The target was a ketosteroid isomerase-like protein from Pseudoteredinibacter.

Target sequence: MSAHDKEAIELVYKTLVKSLLKKDFTKARALYVEQGAYVKPDGELTQNDDELHSELERFSTIIANMNLLKRSIHIVDDTALVVVAWHWADDPSDTPEPQRAIDVLRKSACGEWQFIIDNPMGL

Starting nanobody, numbered sequentially along the chain: QVQLQESGGGLVQAGGSLRLSCVASGRIDSKYLTVWFRQAPGKERKFVAAIWGKITFYAESVKGRFTISRDNAKNTVHLQMNSLKPEDTAVYYCHSRNNSLGLDYWGKGTQVTVSS

Computed backbone of the complex, before any changes:
Amino acid sequence: MSAHDKEAIELVYKTLVKSLLKKDFTKARALYVEQGAYVKPDGELTQNDDELHSELERFSTIIANMNLLKRSIHIVDDTALVVVAWHWADDPSDTPEPQRAIDVLRKSACGEWQFIIDNPMGL
Amino acid sequence: QVQLQESGGGLVQAGGSLRLSCVASGRIDSKYLTVWFRQAPGKERKFVAAIWGKITFYAESVKGRFTISRDNAKNTVHLQMNSLKPEDTAVYYCHSRNNSLGLDYWGKGTQVTVSS
């Protein structure tokens, strides 16, 4: 079960990246629960769909410049904590230090994993 | 120790402009999330603008009037403030964070006063 769930979560991330690269915000939004939220730079959560949409638009402008290093997936029941290590692809440093996103996903009643909290700045 | 130093504050008439600078005393590169906050007397600290990599964020109350930018060669983040209003009067704080190392840096703040 856990290995199957980890593969399903990996597919959610791949689908998100593909959707953002294509600027398909309808498909991207569908990867979030109804009350899904994004952690803004001030540390506060988005309060509504318009704010979440705005953050997804912003995310789409940088997604191609984000190099994935590792995704660590921790699952208890229907809740997943995901730590994503990544760095800017155009980082001029010889040894770029990774940044971390810290996300929470929930498995729905129909078995689909969706974002509850998207936190790409790791705040 | 890395410290942030804000400068460029002062007294200005409504409609005027100021340019704030946030200079790091140590290494802070363009990958850091750098945020300008402001705090008016007796009020909570509020988000103004942020820069992360090449993307910028603005509070609704300042969009179109303020511009945040980064000079990577000088480890400096700027906040260009145009069309200033009395409501912009506050102490402005610079905060910079390296999330992968868990390091936070705060400046001491710079006073901006906008007279009507």
């Amino acid at each position: 079960m856990s290995a199957h769930d980890k593969e399903a979560i990996e597919l959610v991330y791949k689908t998100l990246v593909k959707s953002l690269l294509k600027k398909d915000f309808t498909k991207a939004r569908a990867l979030y629960v109804e009350q899904g939220a994004y952690v803004k730079p001030d540390g506060e959560l988005t309060q509504n769909d318009d704010e979440l949409h705005s953050e997804l638009e912003r995310f789409s402008t940088i997604i191609a410049n984000m190099n994935l290093l590792k995704r660590s997936i921790h699952i208890v029941d229907d809740t997943a904590l995901v730590v994503v290590a990544w760095h800017w692809a155009d980082d001029p440093s010889d040894t770029p230090e990774p940044q971390r996103a810290i996300d929470v996903l929930r498995k729905s009643a129909c078995g689909e994993w969706q974002f509850i909290i998207d936190n790409p700045m790791g705040l | 120790q890395v410290q942030l130093q804000e400068s460029g504050g002062g007294l200005v008439q409504a409609g005027g402009s100021l340019r704030l600078s946030c200079v790091a005393s140590g290494r802070i590169d363009s990958k850091y999330l750098t945020v300008w906050f402001r705090q008016a007397p007796g009020k909570e600290r509020k988000f103004v603008a942020a820069i992360w990599g090449k993307i910028t964020f603005y509070a609704e109350s300042v969009k179109g009037r303020f511009t945040i930018s980064r000079d990577n060669a000088k480890n400096t983040v700027h906040l260009q403030m145009n069309s200033l209003k009395p409501e912009d009067t506050a102490v402005y704080y610079c905060h910079s964070r390296n999330n992968s190392l868990g390091l936070d840096y705060w400046g001491k703040g710079t006073q901006v006063t906008v007279s009507s």

All structures and outcomes here were predicted by computer, and none was measured in the laboratory.

We begin with N99→Y, in the binder's CDR3, where the asparagine hydrogen-bonded to the backbone of the target's R100 and M121. This swap was predicted to weaken binding, so the starting design stayed. Tyrosine lay against the target's Q99, M121 and G122 and kept the M121 bond, but neither it nor the neighbouring binder S100 bonded to R100 any longer. The ring probably disturbed a close fit between backbones.

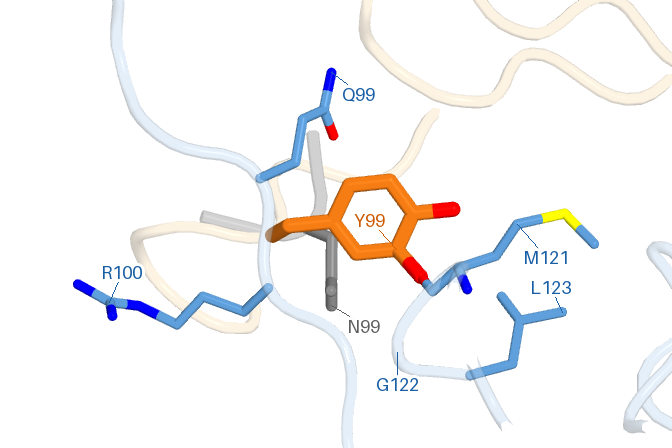
N99→Y near target Q99, R100 and M121 to L123, with the old side chain gray, the new one orange and target residues blue. Here and below, any dashes link polar atoms that lie close in one sampled model; the description keeps to bonds found in a majority of the models.

In CDR2 came F57→W, at a phenylalanine resting against the target's P41, R58 and M121. The modelled interface improved, and this mutant became the best design so far. Tryptophan kept those partners and also reached E55, on a target helix, with a hydrogen bond. Its ring NH, a donor that phenylalanine lacks, was a likely source of the gain.

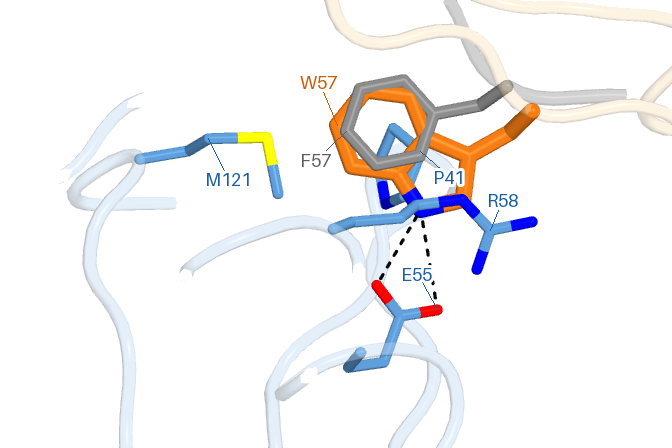
F57→W with target P41, E55, R58 and M121.

Also in CDR2, W52→V replaced a tryptophan nestled among the target's I62, W86, W88, P120 and M121. The result was a large predicted loss, and the swap was dropped. Of those partners, valine reached only M121. It was presumably too small to fill this hydrophobic, partly aromatic site.

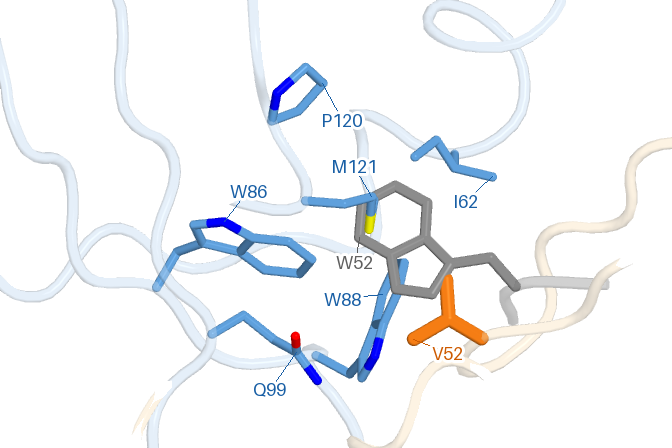
W52→V with target I62, W86, W88, Q99, P120 and M121.

Over in CDR1, D29→L removed an aspartate that hydrogen-bonded to the target's Q99. Predicted affinity hardly moved, and the aspartate stayed. Leucine found no lasting partner, while the binder's K31 picked up a backbone hydrogen bond to Q99, which may have compensated.

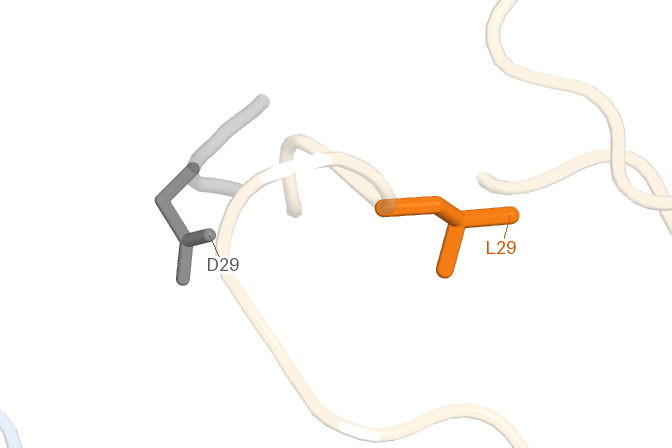
D29→L, with the old binder overlaid on the new pose and no target residue near enough to draw.

The mutant D29→N + S100→I changed that same aspartate along with a CDR3 serine that touched the target's E97. The modelled interface was essentially unchanged, and neither swap was kept. Asparagine only grazed the target's T95, and isoleucine lay against its P98 and R100. Either both swaps mattered little or their effects cancelled.

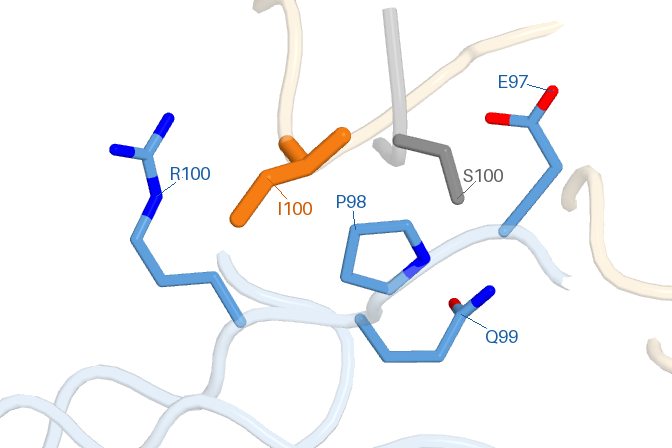
S100→I with target E97, P98, Q99 and R100.

Y32→F + I55→V paired a CDR1 tyrosine that had no regular partner with a CDR2 isoleucine that leaned on the target's helical R58 and I62. Together they were expected to enhance affinity, and both entered the best design so far. Phenylalanine still had no regular partner, and valine touched the same residues as isoleucine. Nearby, the binder's K54 took over from K31 in a salt bridge to target D90, and binder D29 lost its bond to Q99. These contacts did not explain the gain, and neither swap could be credited alone.

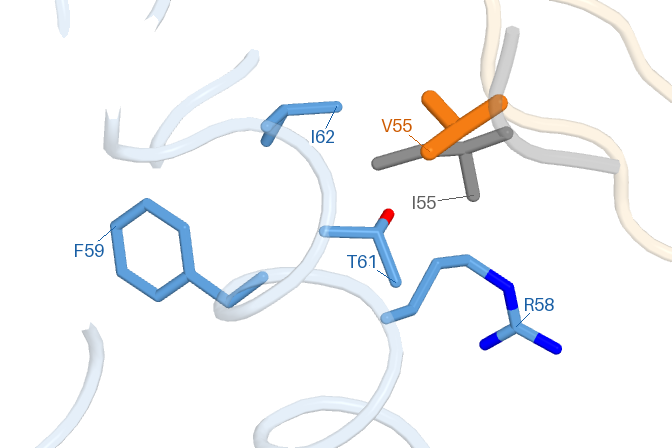
I55→V with target R58, F59, T61 and I62.

Back in CDR3, L101→I altered a leucine lying against the target's E97. Binding was predicted to stay about the same, so leucine remained. Isoleucine only brushed E97, but the binder's S100 gained contact with that residue and a hydrogen bond to its backbone, perhaps making up the difference.

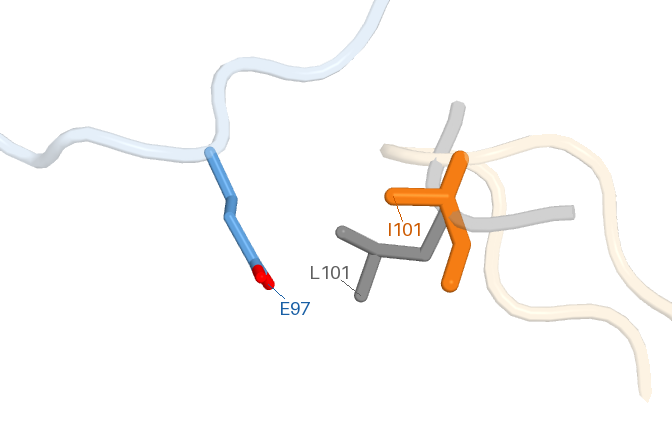
L101→I with target E97.

D29→Y returned to the CDR1 aspartate, which by then had no persistent contact with the target. There was no clear predicted gain or loss, and the swap was set aside. Tyrosine found no partner either, suggesting that bulk alone offered nothing here.

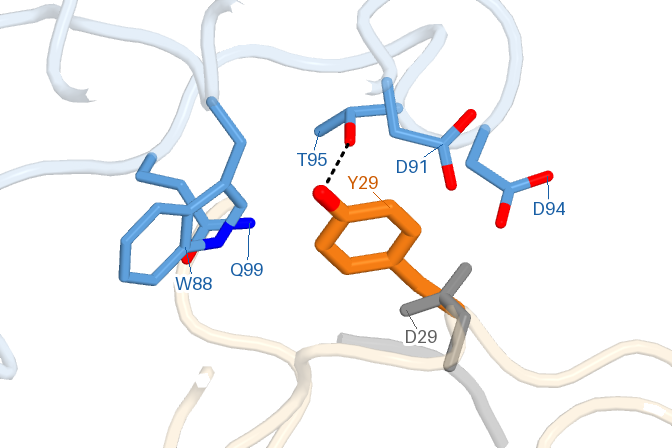
D29→Y with target W88, D91, D94, T95 and Q99.

W52→M + T56→E changed neighbouring parts of CDR2. The tryptophan touched the target's W86, W88, P120 and M121 and hydrogen-bonded to Q99, while the threonine made a backbone hydrogen bond with target R58. The modelled interface deteriorated sharply, and the pair was discarded. Glutamate preserved the backbone bond, but methionine retained only W86 and M121, and the binder's K63 sat near the like-charged R58. Losing the ring was a plausible cause, given the valine result, though this mutant could not separate the swaps.

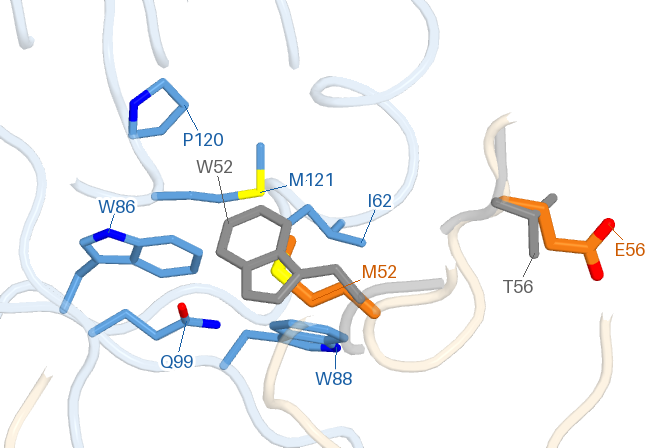
W52→M + T56→E, with target I62, W86, W88, Q99, P120 and M121.

With S30→T we come to a CDR1 serine that hydrogen-bonded to the target's D91 and, through backbone, to W88. Predicted binding held level, and serine was retained. Threonine maintained neither bond, so those bonds apparently contributed little.

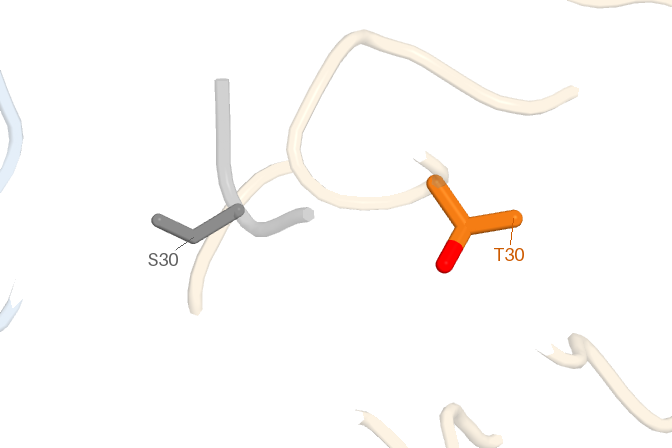
S30→T, with the old binder overlaid on the new pose and no target residue within drawing range.

Next door, D29→T again replaced the unpartnered aspartate. This swap was predicted to strengthen binding, and it joined the best design so far. Threonine sat against the target's E97 and hydrogen-bonded to it, and the binder's N98 gained a bond to the backbone of target P98. A short hydroxyl side chain seemed to suit this acidic loop. Removing negative charge was unlikely to be the whole story, since leucine and tyrosine had done that without benefit.

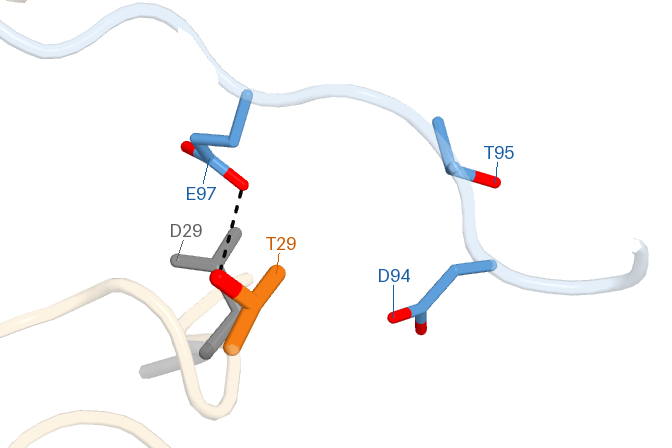
D29→T with target D94, T95 and E97.

W57→F restored the original CDR2 residue, replacing a tryptophan that touched the target's P41, R58 and M121 and hydrogen-bonded to E55. It was expected to reduce affinity greatly, so tryptophan stayed. Phenylalanine kept the other partners but lost E55, and in CDR1 the binder's K31 lost a salt bridge to target D94. Swaps in both directions thus suggested that the E55 bond mattered.

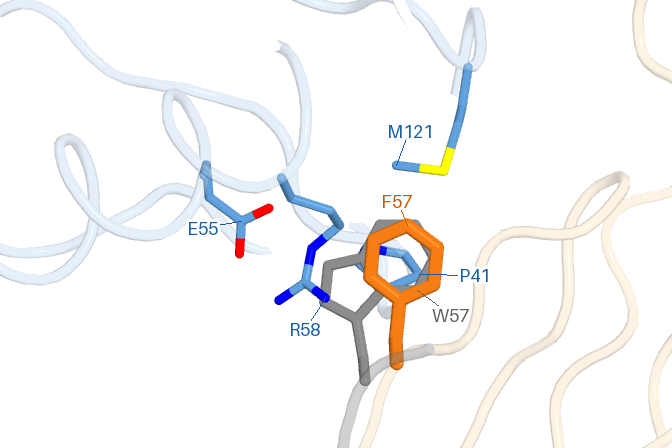
W57→F with target P41, E55, R58 and M121.

In CDR1, L33→F enlarged a leucine that met the target's P41, M121 and L123. A steep predicted loss followed, and leucine was kept. Phenylalanine touched the very same residues, although binder K31 lost its bridge to target D94 and binder S100 lost touch with target R100. The local contacts gave no clear explanation, but the rigid ring may have been too bulky and shifted the binder.

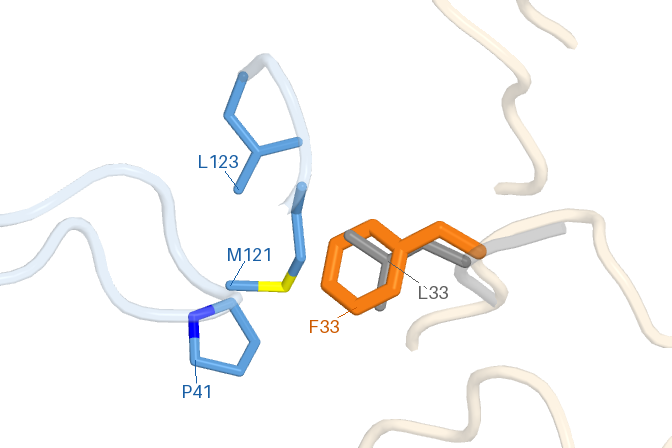
L33→F with target P41, M121 and L123.

N98→Y replaced the CDR3 asparagine that hydrogen-bonded to the backbone of the target's P98. The modelled interface deteriorated, and the swap went no further. Tyrosine lay against target E97 and Q99 and bonded to the E97 backbone, but the binder's T29 and K31 no longer rested on E97, and K31 lost its bridge to D94. The ring probably gained its contacts at the expense of CDR1.

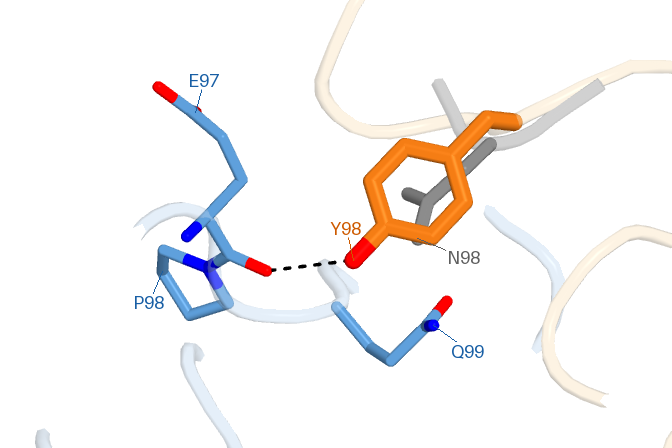
N98→Y with target E97, P98 and Q99.

L33→P + W57→F changed the leucine beside the target's P41, M121 and L123 together with the tryptophan bonded to its E55. Binding was predicted to weaken severely, and both swaps were rejected. The binder could not be placed reliably, so there were no new contacts to interpret. W57→F had already brought a large predicted loss alone, leaving proline's share unknown.

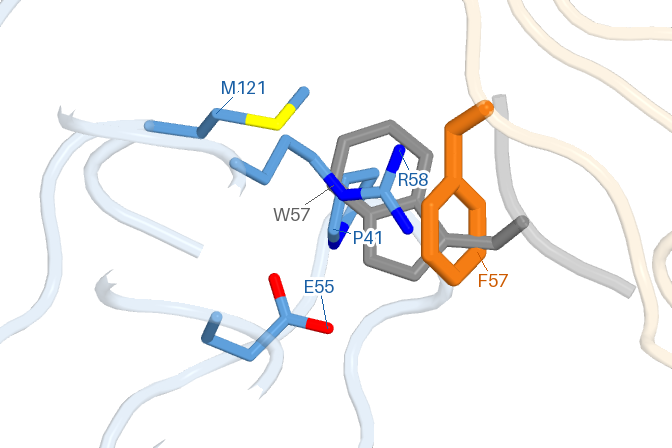
W57→F with target P41, E55, R58 and M121.

T29→Q lengthened the CDR1 side chain that touched and hydrogen-bonded to the target's E97. This was expected to reduce affinity, and threonine stayed. Glutamine left E97 and merely skimmed target D94 and T95, while the binder's K31 traded its salt bridge with D94 for one with D91. Polarity alone seemed insufficient, and threonine's compact shape probably positioned its donor better.

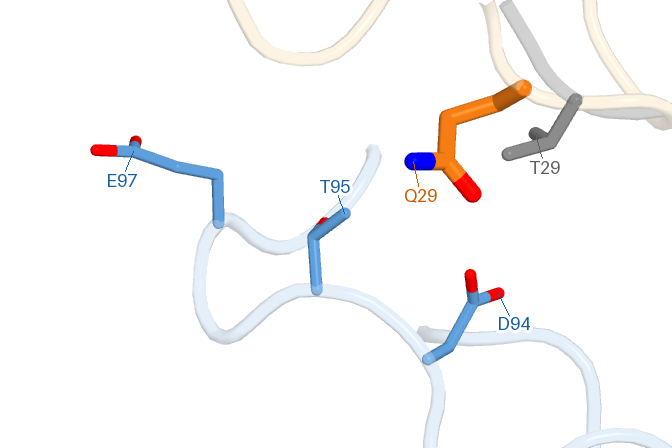
T29→Q with target D94, T95 and E97.

W52→Q put an amide in place of the CDR2 tryptophan, which now contacted the target's F59, I62, W86, W88, Q99 and M121 and hydrogen-bonded to Q99. The predicted loss was large, and tryptophan remained. Glutamine kept the hydrogen bond but otherwise touched only W88 and M121. That pointed to broad hydrophobic contact as tryptophan's main contribution, consistent with the valine and methionine mutants.

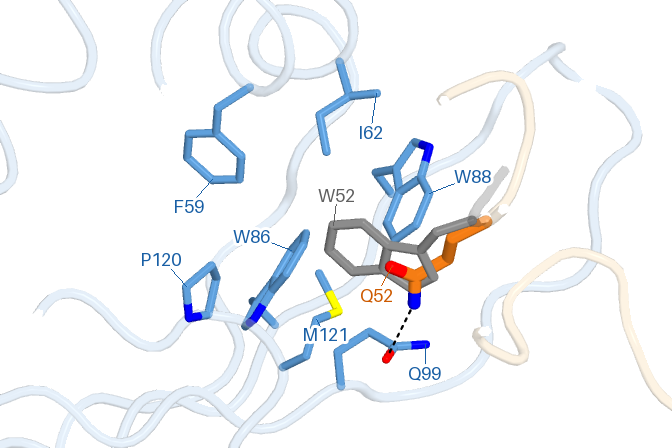
W52→Q with target F59, I62, W86, W88, Q99, P120 and M121.

The best design overall carried D29→T + Y32→F + I55→V + F57→W. It had a confidently modelled interface and was predicted to bind far more strongly than the starting nanobody.

Final sequence: QVQLQESGGGLVQAGGSLRLSCVASGRITSKFLTVWFRQAPGKERKFVAAIWGKVTWYAESVKGRFTISRDNAKNTVHLQMNSLKPEDTAVYYCHSRNNSLGLDYWGKGTQVTVSS

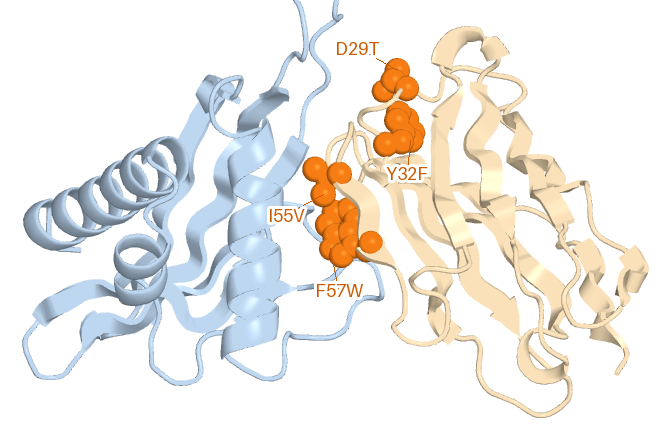
The whole final complex, with the target pale blue, the binder pale orange and the side chains that differ from the start as orange spheres.

So what did this target want? The predictions favored tryptophan at binder position 52, filling the site around target F59, I62, W86, W88 and M121, and at binder position 57, covering target P41, R58 and M121 while bonding to E55. At binder position 33, they favored leucine against target P41, M121 and L123.

Along the target's acidic loop, they favored a short hydrogen-bond donor, the binder's T29, facing E97, with binder K31 bridging to D90 and D94. In CDR3, they favored the small amides N98 and N99 for bonding to the target's backbone. The binder's F32 and V55 were favored as a pair, while positions 30 and 101 tolerated conservative swaps.

The predictions argued against shrinking either tryptophan, lengthening T29 to glutamine, or putting aromatic rings at binder positions 33, 98 and 99.